A phenylalanine sits on a strand of the target, an aromatic foothold in a site that also holds a histidine, an isoleucine, a tyrosine and several lysines and arginines. The target is a DUF4783 domain-containing protein from a Saprospiraceae bacterium, and the binder is a 125-residue nanobody.

Target sequence: MRLPLIVVLSIFGLSAQTQGFSNFLDLMRKSDLNSMAEMMDQRMQYCFNDQIEIADKSVVIKALKAFLDRNVPKSIQPVHKGNSKGDDSSFTIATMESLNGRKYRIYLYGEAVHSKFLIKELRIDPL

Starting nanobody: DVQLVESGGGLVNPGGSLRLSCAASGRTFSDYTAGWFRQAPGKEREFVVAIDYNGATVDAVSLEGRFTISRDNAKNTVYLQINSLRPEDTAVYYCASVYRLAIYYGPDLGSYDYWGQGTLVTVSS

Here is the predicted structure of the unmutated complex.
Amino acid sequence: MRLPLIVVLSIFGLSAQTQGFSNFLDLMRKSDLNSMAEMMDQRMQYCFNDQIEIADKSVVIKALKAFLDRNVPKSIQPVHKGNSKGDDSSFTIATMESLNGRKYRIYLYGEAVHSKFLIKELRIDPL
Amino acid sequence: DVQLVESGGGLVNPGGSLRLSCAASGRTFSDYTAGWFRQAPGKEREFVVAIDYNGATVDAVSLEGRFTISRDNAKNTVYLQINSLRPEDTAVYYCASVYRLAIYYGPDLGSYDYWGQGTLVTVSS
């Protein structure tokens, strides 16, 4: 057999975190805010206008709705991924183009907690 | 000033592996964010991978995890491990560094203050 079990298990391990970010970005493309909220930690760090805030996820979702209403996604493409040393944490950076022609850099940070992957930080910056 | 010298480039077969080194000289190398960039013939310099002063890393999704950065602060050296080499990986590889850049900005070529001369990697076809 040309596909050893170890290789398959390694792919599945990496895909768990990658799948979490991919799922969240898919929901963002669809503006499915309720499903996005289910992937968020109860307390979130977020930044949409150079001010970093910590708030309940309901506040973040409201701000995100306002953003997506003004900036309907044309495309969202992940471009970079990263990991923090010593943690079960990771991040992804995506680029978004809005139908209004504006472009944004999206940062997502998440952690695996008790086998559940949660988004803990969301940042959106203009390009 | 920080001076960066890359080494380890050469001719390799497809599917092979290669480890590049970037030796730094200066005061406190553990306080620097380091990155690897590459420039293929006829193309612009592109981001490969970076590591910050806390050991956090970021890499390009398009490279499919084949490129791994590590650092040895005792030797003031940063490494790039390249696996599953492909002909399209043929490029000059550059080491870059900057004082305490947050890893979020690691892909930003313009954020780096110091650059090495580059080392050529050629993957035969």

Every structure and outcome here comes from computation, with nothing measured at the bench. Residues are numbered sequentially along each chain, not by an antibody scheme, and mutations are always in the binder.

At the start, the binder's CDR2 residues T57 and D59 and framework residue V61 form backbone hydrogen bonds with target N83, K81 and V79, respectively. Binder V58 and I103 rest on that phenylalanine, target F91, while binder F47 and P107 meet target H80. Each mutant is compared with its parent, the best design so far.

## Mutant 1

What do T57->S, V58->F and P107->K do to affinity? They leave predicted affinity about where it was, and the parent stays.

In CDR2, F58 keeps target F91 and reaches target N83, but S57 loses the backbone bond there. In CDR3, K107 gives up proline's contact with target H80. The binder also sits differently, so these shifts are hard to assign to individual side chains.

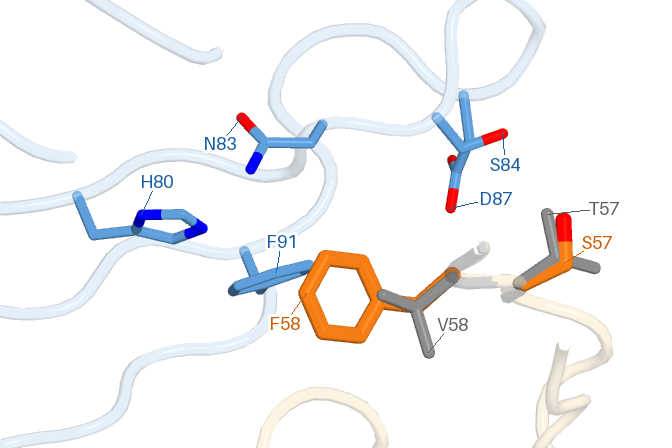
V58->F and T57->S near target N83, S84 and F91, with the old binder laid onto the new pose, old side chains gray, new ones orange and target residues blue. Each close-up shows one of several predicted models, with close polar atoms joined by dashes; the text follows the consensus of the predictions, so the two can differ.

## Mutant 2

Are V58->I, D59->N and Y104->F predicted to strengthen or weaken binding? To weaken it.

I58 adds contact with target H80 and G82, but neutral N59 loses the salt bridge and packing with target K81. In CDR3, F104 still lies against target I93 and Y107, yet loses tyrosine's contacts with target R105, R123 and D125. These losses plausibly outweigh the added packing.

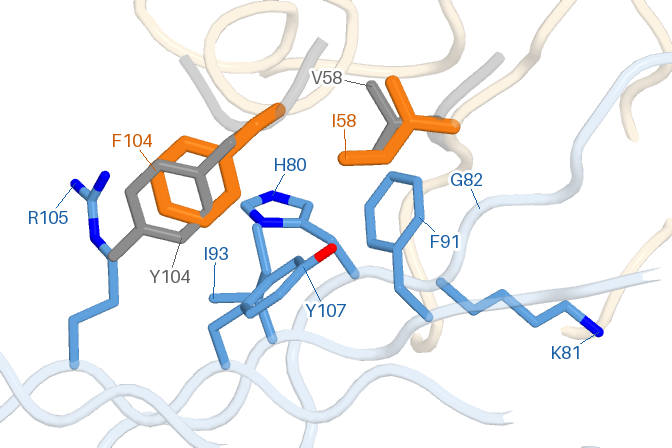
Y104->F and V58->I among target H80, F91, I93 and Y107.

## Mutant 3

Should D59->Q and Y104->E be kept or cut? Kept: predicted binding improves, and this mutant becomes the parent.

Q59 forfeits the salt bridge to target K81 but preserves the packing and backbone bond. E104 leaves target I93, R123 and D125, lying against target F91 and Y107 and retaining a backbone hydrogen bond to target R105. Binder V58 also gains target G82. An acid may suit this arginine-bearing patch, though neither mutation is tested alone.

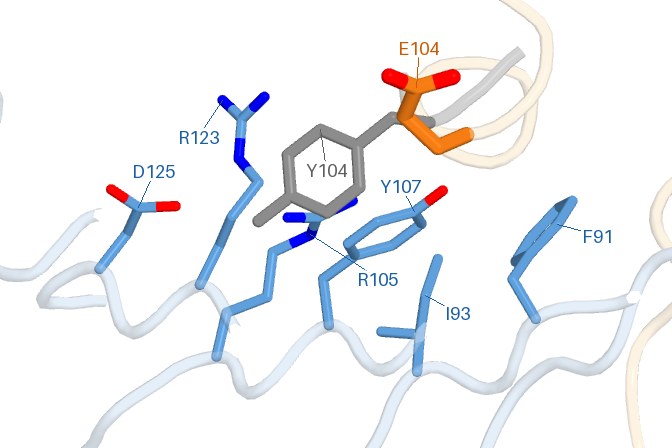
Y104->E beside target F91, R105, Y107 and R123.

## Mutant 4

How do G55->E, Q59->D and P107->V affect affinity? They raise it in the prediction, and all three pass into the new parent.

Where glycine had no stable contact, E55 in CDR2 forms a salt bridge with K85 in a target loop. D59 restores the bridge to target K81, and branched V107 touches target I93 as well as H80. Binder D108 gains a bridge to target R105, while binder E104 and Y105 lose hydrogen bonds to target R105 and R123, respectively. Charge pairing and nonpolar packing may both contribute.

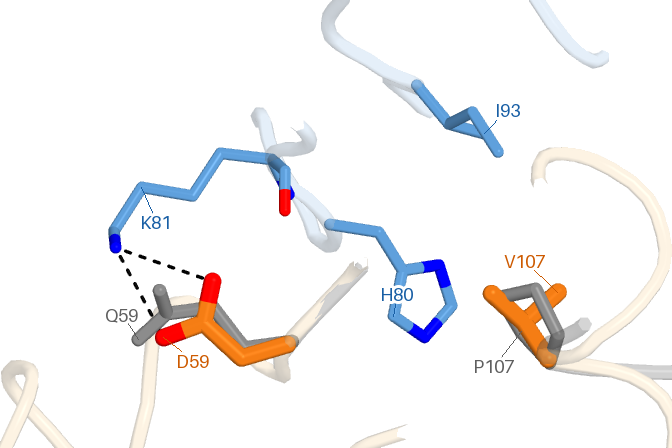
Q59->D and P107->V with target H80, K81 and I93.

## Mutant 5

Should we expect E55->L, A56->P and V58->Y to strengthen or weaken binding? The prediction is much weaker binding.

The mutant cannot be placed reliably, so its contacts are unknown. Leucine cannot form the salt bridge to target K85, proline may distort CDR2, and tyrosine may crowd target G82.

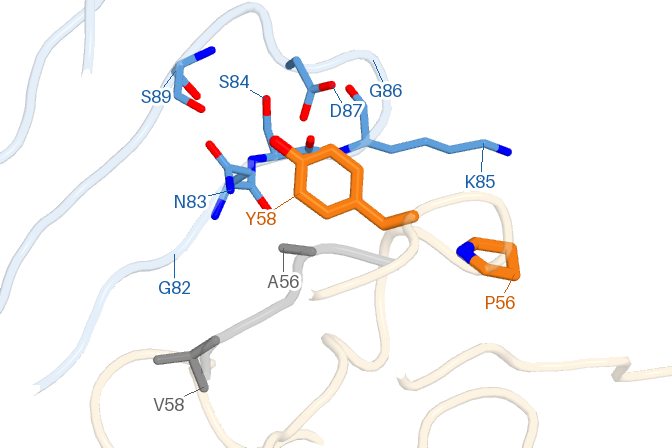
V58->Y and A56->P laid onto the parent's pose near target G82, N83, S84 and K85.

## Mutant 6

What is the call on T28->G and N54->K: keep, cut or indifferent? Indifferent, as predicted binding is flat, and the parent stays.

Position 28 in CDR1 makes no lasting target contact in either form. Position 54 in CDR2 only grazes target K85, which may be why a like charge is tolerated.

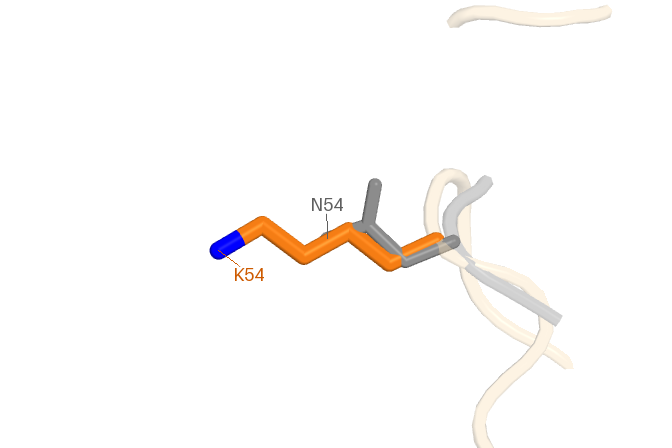
N54->K, with no target residue close enough to draw.

## Mutant 7

What happens to affinity with L109->E and S111->N? Computed affinity hardly moves, and neither is carried forward.

Neither CDR3 position engages the target before or after. Extra negative charge seems to bring little without a partner to pair with.

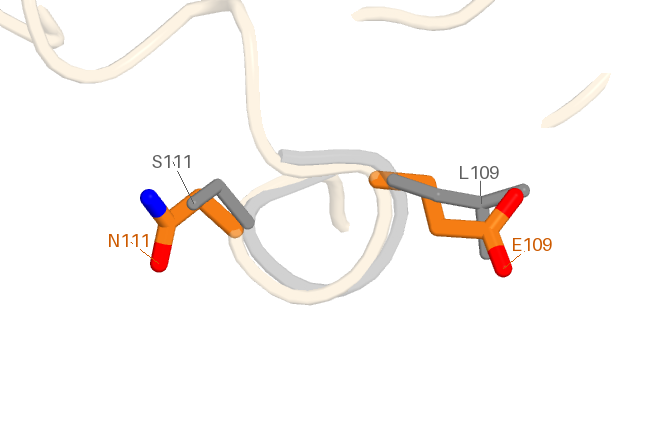
L109->E and S111->N, with no target residue near enough to show.

## Mutant 8

Do V58->Q, I103->V and V107->N strengthen or weaken binding? They are predicted to weaken it greatly.

V103 still meets target F91. Q58 trades target G82 for H80, N107 loses target I93, and binder D108 loses its bridge to target R105, although binder E104 regains a backbone bond there. Polar amides are probably poor substitutes for valines on this largely nonpolar surface.

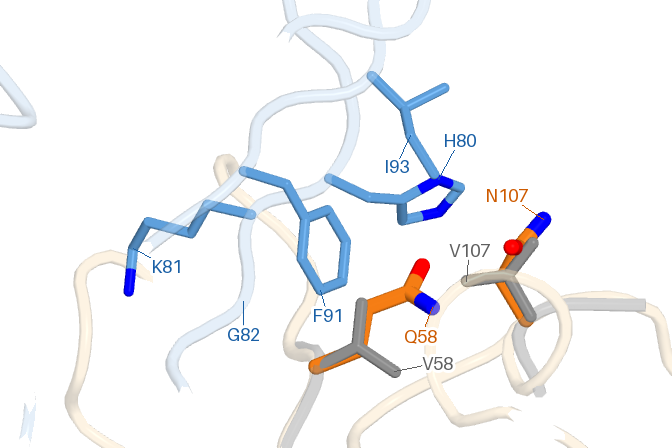
V58->Q and V107->N near target H80, G82, F91 and I93.

## Mutant 9

Keep or cut A56->H, D59->G and E104->D? Cut, because modelled binding worsens.

H56 settles against target S84 and K85, but G59, lacking a side chain, holds target K81 by the backbone alone. The shorter D104 bridges to target R105 instead of R123, and binder D108 loses its own bridge. The two acids may be competing for one arginine.

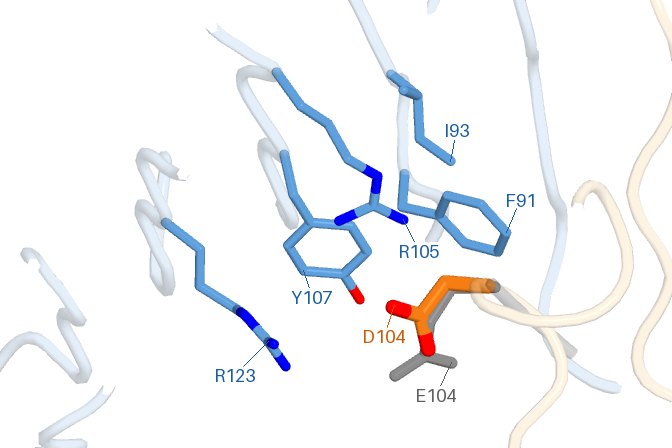
E104->D among target F91, R105, Y107 and R123.

## Mutant 10

What do A56->G and Y105->R do to affinity? They leave predicted affinity essentially alone, so the parent stands.

Glycine, like alanine, only skims target N83, S84 and K85. In CDR3, R105 of the binder loses tyrosine's faint touch on target R123. Neither original side chain appears to carry much of the interface.

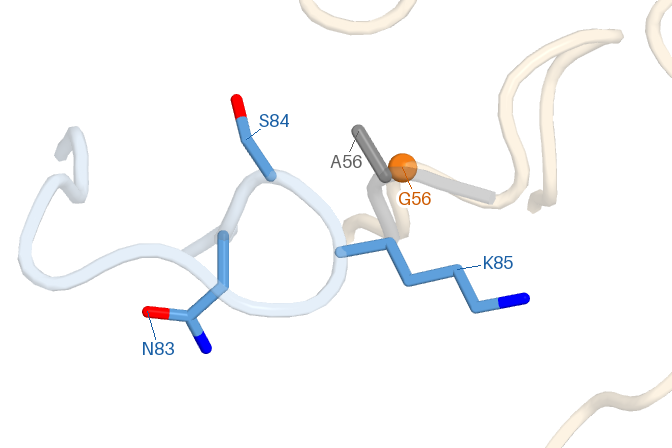
A56->G beside target N83, S84 and K85.

## Mutant 11

Is binding predicted to be stronger or weaker with A56->T, Y105->S and D108->S? Weaker.

T56 gains contact with target S84, and S105 gives up only a marginal one. S108 loses the salt bridge to target R105, and binder V107 slips off target I93, while binder E104 recovers its backbone bond. Since positions 56 and 105 tolerate change in mutant 10, the missing aspartate is the likeliest cause.

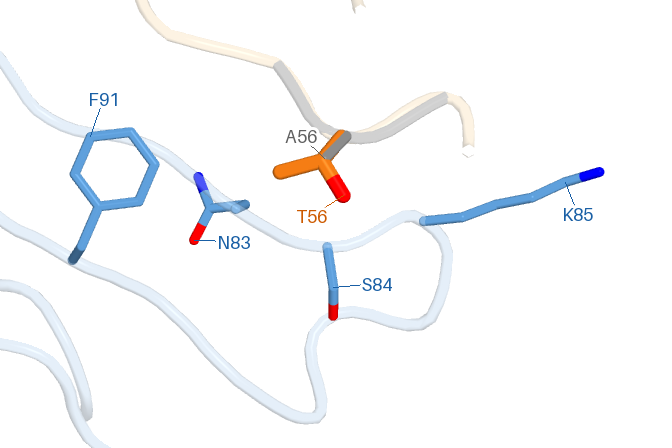
A56->T near target N83, S84, K85 and F91.

## Mutant 12

Do N54->W and D108->W stay or go? They go, as predicted binding falls sharply.

W54 remains at the fringe of target K85. Bulky, uncharged W108 merely brushes target R105, where aspartate made a salt bridge, and binder V107 again loses target I93. This also points to D108, without isolating it.

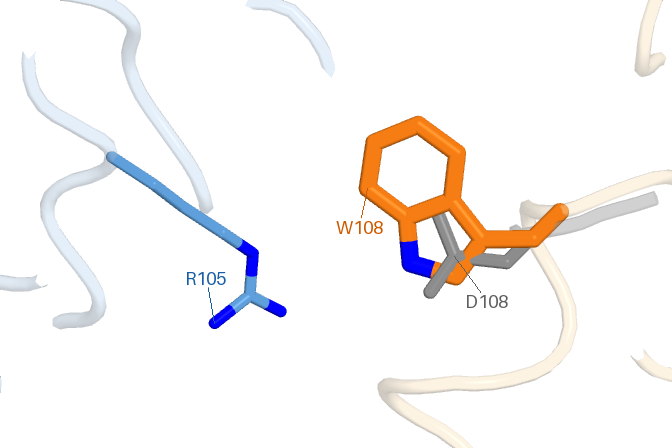
D108->W next to target R105.

## Mutant 13

How does affinity respond to E55->S and V58->N? It drops steeply in the prediction.

No dependable arrangement of the complex emerges, so contacts cannot explain the result. Serine lacks the charge that pairs with target K85, and asparagine puts a polar group where valine meets target G82 and F91. Either could matter.

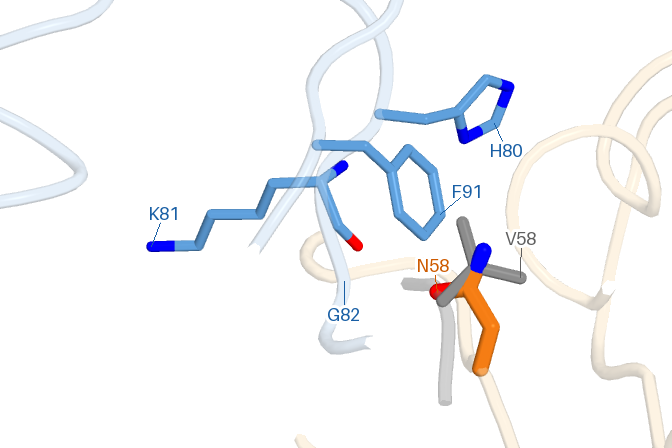
V58->N with target H80, K81, G82 and F91.

## Mutant 14

Will T57->S, V58->I and D59->S strengthen or weaken binding? They are expected to weaken it severely.

The backbone bonds at 57 and 59 survive, and I58 adds target H80. However, S59 loses the packing and salt bridge with target K81, while binder E104 and V107 lose target F91 and I93, respectively. Backbone pairing alone seems insufficient, and the larger isoleucine may nudge CDR3 aside.

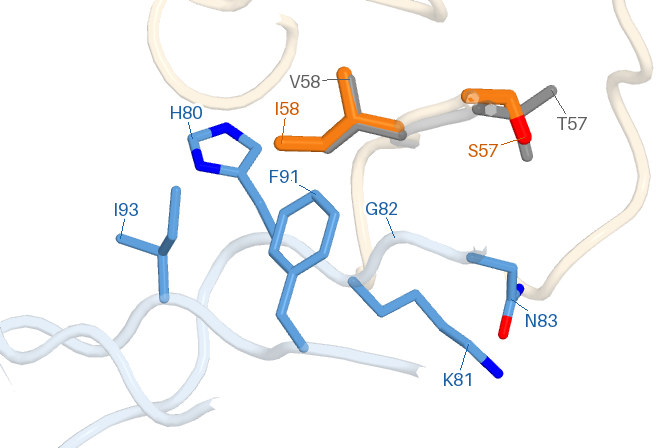
V58->I and T57->S near target H80, G82, N83 and F91.

## Mutant 15

Keep, cut or indifferent on E55->G and E104->Y? Cut, since computed binding worsens.

Both restore starting residues. G55 loses target K85. Y104 lies against target I93, R105, Y107 and R123 and hydrogen-bonds to target D125, but lacks glutamate's salt bridge to target R123. Together, the two glutamates appear more useful than tyrosine's broad contact.

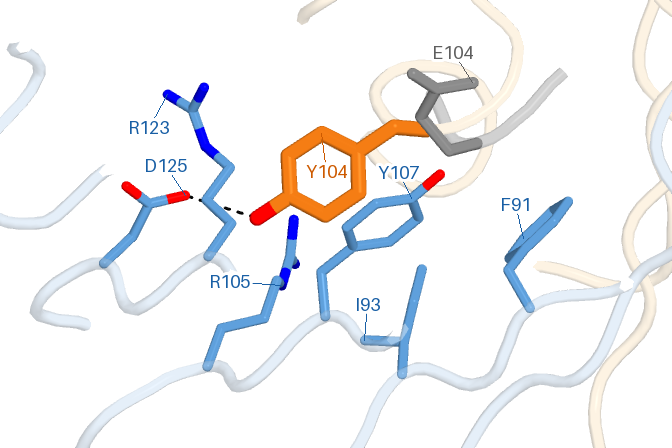
E104->Y among target I93, R105, Y107, R123 and D125.

## Mutant 16

What is the effect of A56->P and Y105->F on affinity? They greatly reduce predicted affinity.

Both parent residues touch the target only lightly, and the mutant has no trustworthy placement to inspect. Proline is the likelier cause: it restricts the backbone just before binder T57 pairs with target N83, and mutant 5 shares both the proline and the outcome.

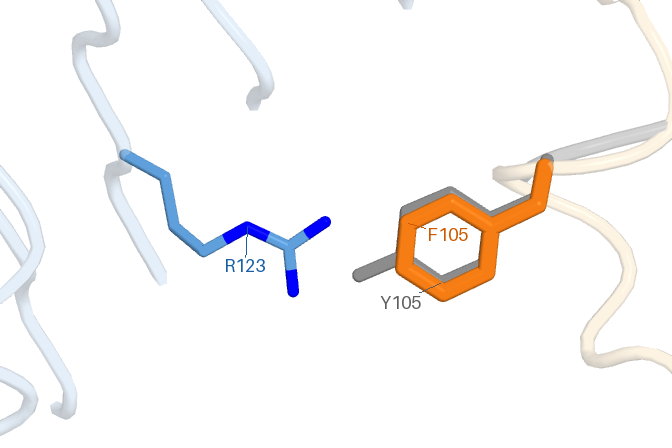
Y105->F laid onto the parent's pose beside target R123.

## What this target wants

The best design is mutant 4, predicted to bind far better than the start. It carries G55->E, Y104->E and P107->V, with position 59 back at aspartate.

Final nanobody: DVQLVESGGGLVNPGGSLRLSCAASGRTFSDYTAGWFRQAPGKEREFVVAIDYNEATVDAVSLEGRFTISRDNAKNTVYLQINSLRPEDTAVYYCASVYRLAIEYGVDLGSYDYWGQGTLVTVSS

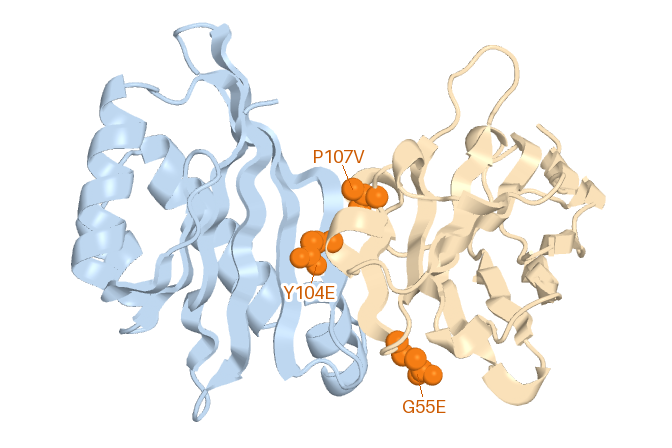
The whole final complex, with the target pale blue, the binder pale orange and side chains that differ from the start as orange spheres.

The predictions favor a binder that pairs its backbone at 57, 59 and 61 with the target strand and offers acids to nearby positive charges. Binder E55, D59, E104 and D108 meet target K85, K81, R123 and R105, respectively. At 59, glutamine also appears in an improved design, so side-chain packing against the lysine may count alongside charge.

Over target H80, G82, F91 and I93, they favor nonpolar side chains: compact valines at binder 58 and 107, supported by binder F47 and I103. Changes at binder 28, 109 and 111 make little difference.

They disfavor proline at binder 56, polar residues at 58, asparagine, glycine or serine at 59, and loss of the acid at 108. Because every mutant combines mutations, each of these single-position preferences remains an inference.